# Side-chain replacements in a minibinder against a C-type lectin domain

The target is a C-type lectin domain-containing protein from Testudines.

Target sequence: ASYRHKLRTQAANSTALCPPAGPACPDGWMGYRGKCYYFSEAEGNWNNSQSQCSALSASLAGIDSEQEMTFLLRHKDAHDHWIGLRREQGQPWKWTNGTEFNHLFQIRGGGDCAYLNDEKGVSSSRCYMGRRWICTKPEVYVMGKGTALEGSSK

Starting minibinder: MSEKFFLDMLKNGEVKKILKANGMSDEDIKEFYNVLMEFNRTRDAEDLREKLKKFLPEDDLEKVAELAKKRGPSSVFDLILNILEARAKQ

Structure prediction before any mutation:
Amino acid sequence: ASYRHKLRTQAANSTALCPPAGPACPDGWMGYRGKCYYFSEAEGNWNNSQSQCSALSASLAGIDSEQEMTFLLRHKDAHDHWIGLRREQGQPWKWTNGTEFNHLFQIRGGGDCAYLNDEKGVSSSRCYMGRRWICTKPEVYVMGKGTALEGSSK
Amino acid sequence: MSEKFFLDMLKNGEVKKILKANGMSDEDIKEFYNVLMEFNRTRDAEDLREKLKKFLPEDDLEKVAELAKKRGPSSVFDLILNILEARAKQ
Repeated sequence: ASYRHKLRTQAANSTALCPPAGPACPDGWMGYRGKCYYFSEAEGNWNNSQSQCSALSASLAGIDSEQEMTFLLRHKDAHDHWIGLRREQGQPWKWTNGTEFNHLFQIRGGGDCAYLNDEKGVSSSRCYMGRRWICTKPEVYVMGKGTALEGSSK
Repeated sequence: MSEKFFLDMLKNGEVKKILKANGMSDEDIKEFYNVLMEFNRTRDAEDLREKLKKFLPEDDLEKVAELAKKRGPSSVFDLILNILEARAKQ
């Protein structure tokens, strides 16, 4: 292992007393396991909701694990929220990034756009219905200062 | 449901298509829209149930009315449309 790299990484990560406070998420967003989440208070159809997330440099939420699902269900209020899972009629479900749904969870209902329901997990409905939505984007990852990795601020 | 999204829903031809597939006349469709518009405004589940008796059977009315006590107009309208669409496909 590279001795110099190990020392620089340790020195950068030795911010135990007061780690650099590069904000993990913007104000009004909630952070969880490397992602920021925004729970809208407004309603929109699925397309409008995705456009709203894109305007914030985010997208409708992708759910990659049971842990993420549990977090979202726990922190949303009682309202239904669109997520970034949609299908064309007769086609497989796809996430907004184009990845095909891997059947991590059951999607209830016969609609073409998916949303979170606090009692049932993921349901589906007509894409033109108005619901709140959840945006997600990656947290800003802050490496320690002085590493070769931070072309960030040269 | 905001009034903008409610009106956008009505402009989507799918709703009218579902209603016509259930044998509704143009006058029935206008009346049905007025019932939905009123519920969107008032959130009165008992009024909705009463006014939908013309359009839905009793056991579907019970489901709609129970949901209307718990959920907002978007979920209620989605349920109503699901019921009507399922009936049209039989």

Nothing here has been assayed: all structures and effects on binding are model predictions.

## Arg2 and Ile15

With arginine in place of the binder's Ser2 and isoleucine in place of Val15, the predicted binding outlook is neutral. Loop residue 2 gains a backbone hydrogen bond to target Glu43, while isoleucine, in helix 2, packs against target Tyr128 as valine does. Binder Glu14 loses its salt bridge to target Arg126. The starting design remains the baseline.

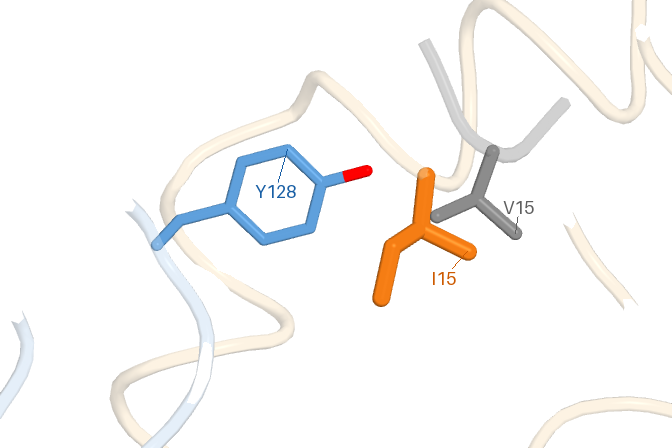
Isoleucine (orange) in place of Val15 (gray), beside target Tyr128 (blue). Here and below, any dashes link polar atoms that lie close in one sampled model; the text goes by what most predictions agree on, which may be fewer bonds.

## Trp18 and Ser71

With tryptophan in place of Ile18 and serine in place of Arg71, the binder is predicted to hold on far more loosely than the baseline, with no reliable placement. Serine cannot reproduce the loop arginine's salt bridge to target Asp80, and tryptophan adds bulk where isoleucine only grazes target Arg126. Either could be responsible.

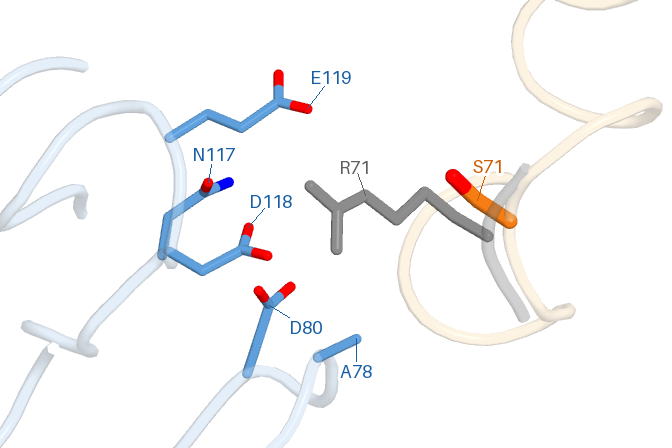
Serine in place of Arg71, overlaid on the earlier pose near target Asp80, Asp118 and Glu119.

## Tyr1

The variant with tyrosine in place of Met1 is computed to be neither appreciably stronger nor weaker, and is not retained. Methionine brushes target Glu43, Met129 and Gly130, tyrosine only Glu43. Binder Phe5 stops packing against Glu43, and binder Asp78 loses its backbone hydrogen bond to target Arg126, apparently at little cost.

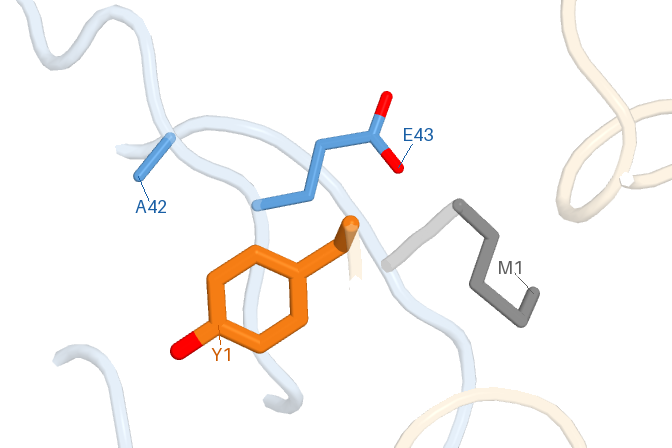
Tyrosine in place of Met1 near target Ala42 and Glu43, with the old binder overlaid on the new pose.

## Trp12

With tryptophan in place of Asn12, the model suggests a much worse binder, whose position is uncertain. The small, polar asparagine rests against target Tyr128 from a loop. An indole may not fit there, or may disturb the turn.

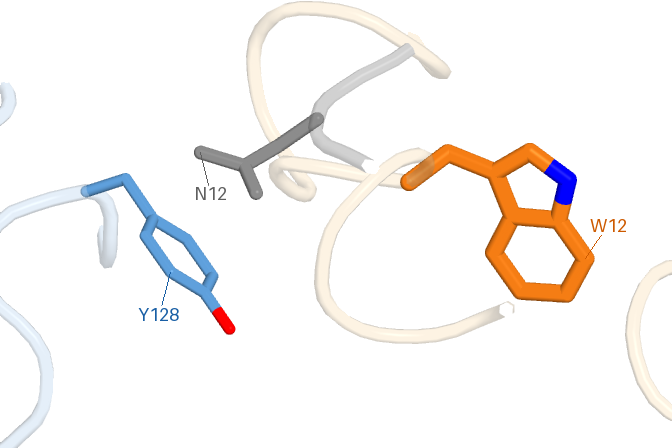
Tryptophan in place of Asn12, overlaid on the earlier pose beside target Tyr128.

## Tyr14

Tyrosine in place of Glu14 is expected to give much weaker binding, and yields no dependable pose. This helix 2 glutamate pairs with target Arg126 and both hydrogen-bonds to and packs against target Tyr128. A bulky, neutral ring probably cannot serve the same roles.

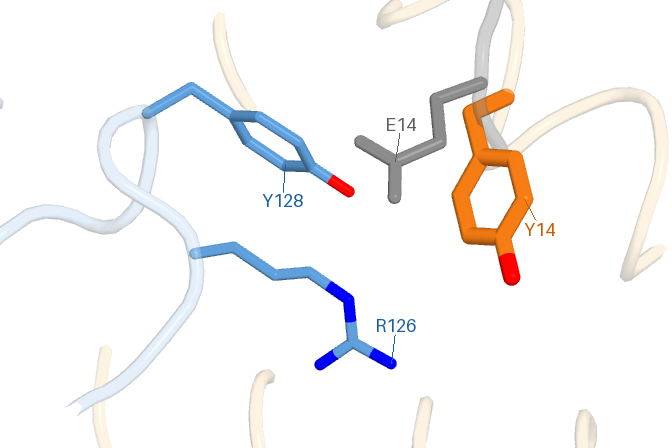
Tyrosine in place of Glu14, with target Arg126 and Tyr128.

## Gln14 and Lys81

Glutamine in place of Glu14, together with lysine in place of Leu81, sharply decreases predicted affinity and leaves the docking unresolved. Leu81, in helix 6, packs against target Arg126 and hydrogen-bonds to it through the backbone. Removing an acid while adding a base plausibly disfavors that arginine.

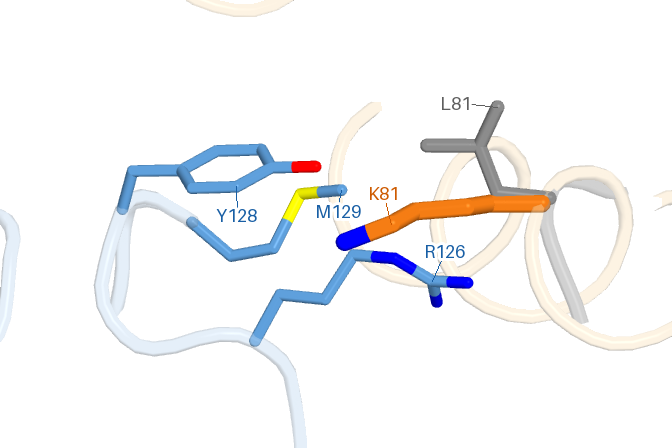
Lysine in place of Leu81, overlaid on the earlier pose near target Arg126, Tyr128 and Met129.

## Lys14 and Ala18

For lysine in place of Glu14 and alanine in place of Ile18, the predicted outlook is negative. No trustworthy pose emerges. Lysine reverses the charge facing target Arg126, while alanine may loosen the packing around helix 2; their effects cannot be separated here.

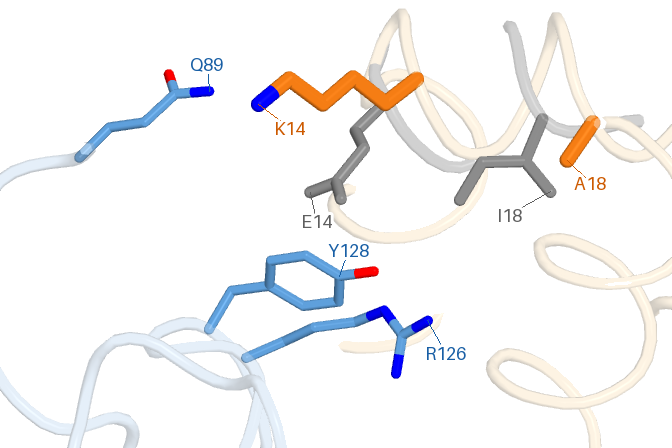
Lysine in place of Glu14 and alanine in place of Ile18, with target Gln89, Arg126 and Tyr128.

## Asn78 and Val81

With asparagine in place of Asp78 and valine in place of Leu81, the modelled grip is about as tight as the baseline's, though the binder shifts. Both helix 6 residues leave target Arg126. Asparagine keeps aspartate's packing against target Met129 and hydrogen-bonds to the Gly130 backbone, while valine meets target Tyr128. Binder Phe5 moves from target Glu43 and Gly44 to Gln52. Gains and losses seem to cancel, and the baseline stands.

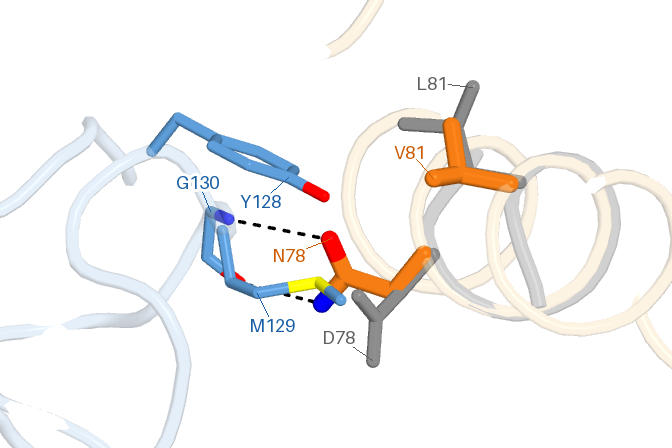
Asparagine in place of Asp78 and valine in place of Leu81 near target Tyr128, Met129 and Gly130, with the old binder overlaid on the new pose.

## His2, Tyr78 and Glu81

The variant with histidine in place of Ser2, tyrosine in place of Asp78 and glutamate in place of Leu81 is computed to be a far weaker binder, without a credible pose. Ser2 scarcely reaches the target, so suspicion falls on helix 6. Tyrosine gives up the salt bridge to target Arg126 and may crowd Ser125 and Met129, while glutamate replaces a hydrophobic contact with a charge.

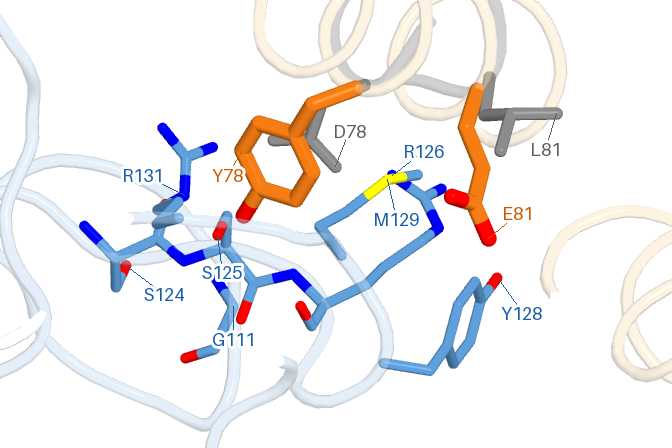
Tyrosine in place of Asp78 and glutamate in place of Leu81, overlaid on the earlier pose near target Ser125, Arg126 and Met129.

## Leu77

With leucine in place of Phe77, the model suggests a much better binder, which becomes the baseline. The helix 6 phenylalanine hardly meets target Met129, whereas leucine packs against it, perhaps because a smaller, branched side chain allows a closer fit. Binder Met1 now contacts target Glu43 and Gly130, and Phe5 trades Glu43 for Gly130. The gain comes despite binder Glu14 losing its salt bridge to target Arg126.

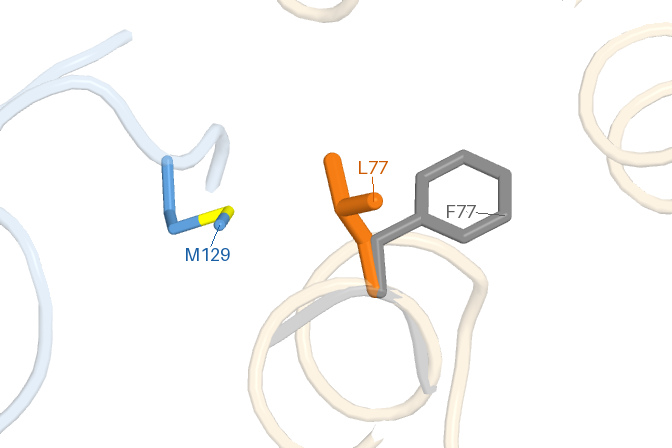
Leucine in place of Phe77, beside target Met129.

## Lys14 and Phe77

Lysine in place of Glu14 and phenylalanine in place of Leu77 are expected to give far weaker binding, with no settled pose. The reversion undoes the improved fit to target Met129. Yet the starting design docks with Phe77, which implicates lysine in the lost pose. In the baseline Glu14 only packs against target Tyr128, so its value probably extends beyond a salt bridge.

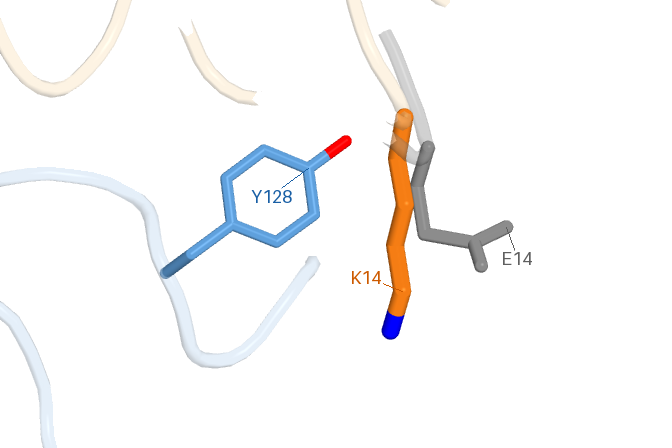
Lysine in place of Glu14, beside target Tyr128.

## Phe9, Lys74 and Glu82

Phenylalanine in place of Met9, lysine in place of Ser74 and glutamate in place of Asn82 greatly decrease predicted affinity, leaving the placement uncertain. In the baseline, flexible Met9 lies against target Tyr128 and Met129, Ser74 hydrogen-bonds to the target's Gly130 backbone, and Asn82 to its Arg126. Larger side chains may crowd these sites, although none is individually implicated.

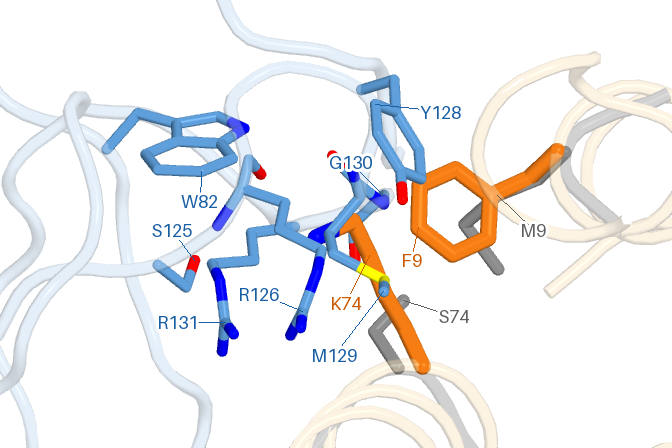
Phenylalanine in place of Met9 and lysine in place of Ser74, overlaid on the earlier pose near target Tyr128, Met129 and Gly130.

## Lys74 and Glu78

For lysine in place of Ser74 and glutamate in place of Asp78, the predicted outlook is strongly negative, and no reliable pose is found. Ser74 sits against target Met129, and Asp78 pairs with target Arg126 and Arg131. Glutamate preserves the charge, so the likelier problems are side-chain length or a lysine near these arginines.

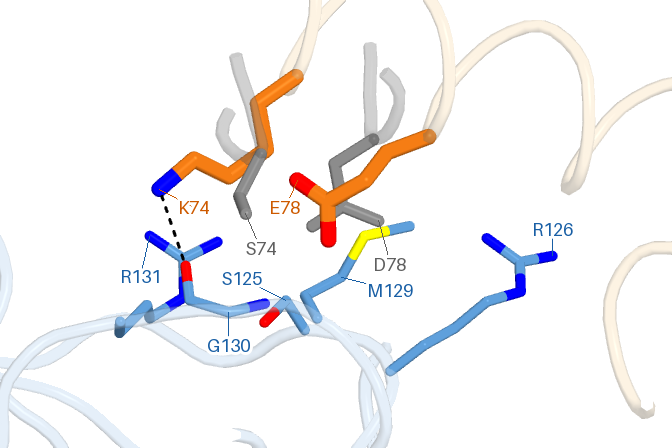
Lysine in place of Ser74 and glutamate in place of Asp78, with target Arg126, Met129, Gly130 and Arg131.

## Leu5 and Arg70

With leucine in place of Phe5 and arginine in place of Lys70, the binder is predicted to hold on more tightly, and this variant becomes the baseline. In helix 1, leucine packs against target Glu43 and Gly44, where phenylalanine meets Gly44 and Gly130. In helix 5, lysine has no stable partner, but arginine forms a salt bridge with target Glu119. Binder Glu14 regains its bonds to target Arg126 and Tyr128, while Met9 leaves Tyr128. Either replacement could supply the gain.

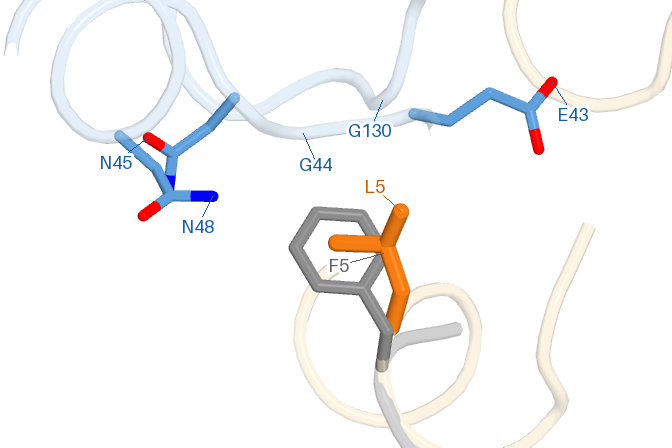
Leucine in place of Phe5, near target Glu43, Gly44 and Gly130.

## Met6, Lys71 and Asn78

The variant with methionine in place of Phe6, lysine in place of Arg71 and asparagine in place of Asp78 is computed to be the stronger binder, and is carried forward. Neither residue at position 6 steadily contacts the target. Lysine preserves arginine's salt bridges to target Asp80 and Asp118 and its hydrogen bond to Asn117. Asparagine exchanges the salt bridge to target Arg126 for hydrogen bonds to its side chain and backbone, plausibly because an amide both donates and accepts. Binder Leu5 also reaches target Gly130. No single replacement can be credited.

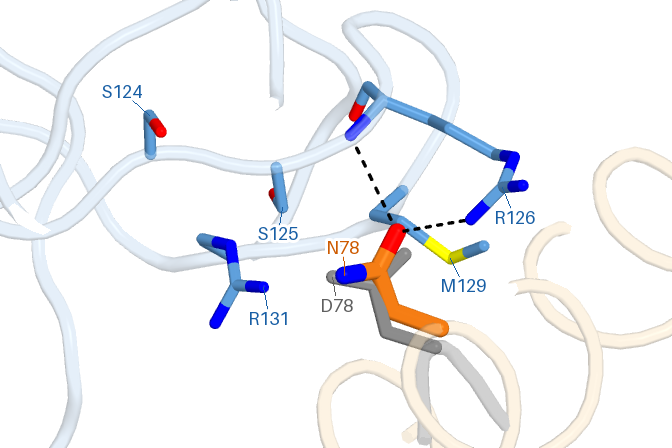
Asparagine in place of Asp78, with target Ser125, Arg126 and Met129.

## Gln12 and Arg14

With glutamine in place of Asn12 and arginine in place of Glu14, the model suggests a far worse binder that it cannot place with confidence. Both original residues touch target Tyr128. Arginine turns the charge pair with target Arg126 into a likely repulsion, although the longer glutamine may contribute.

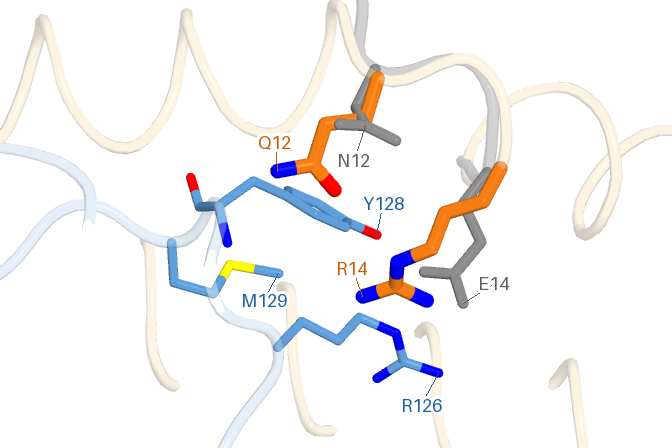
Glutamine in place of Asn12 and arginine in place of Glu14, overlaid on the earlier pose near target Arg126 and Tyr128.

## The final design and the target's preferences

The best design carries Leu5, Met6, Arg70, Lys71, Leu77 and Asn78. It is predicted to bind far better than the start, through a confidently modelled interface.

Final sequence: MSEKLMLDMLKNGEVKKILKANGMSDEDIKEFYNVLMEFNRTRDAEDLREKLKKFLPEDDLEKVAELAKRKGPSSVLNLILNILEARAKQ

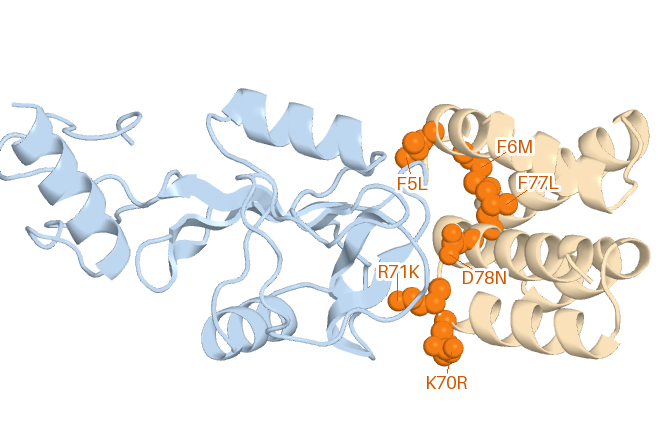
The final complex, with the target pale blue, the binder pale orange and the replaced side chains as orange spheres.

The predictions favor a binder built around the target loop from Arg126 to Arg131. Target Arg126 is met by acids at binder positions 14 and 85, amides at 78 and 82, and Leu81. Target Tyr128 takes the compact Asn12 and Val15 alongside Glu14. Target Met129 suits aliphatic packing from Met9 and especially Leu77, the clearest isolated gain, with the small Ser74 bonding to the neighboring backbone. Binder Met1 and Leu5 cover target Glu43 and Gly130, while basic residues at 70 and 71 complement target Asp80, Asp118 and Glu119.

The predictions disfavor replacing Glu14 and placing large aromatics at 12 or 77. Lysine at 74, charge at 81, longer side chains at 78 and loss of the base at 71 also warrant caution, although each was tested only in combination.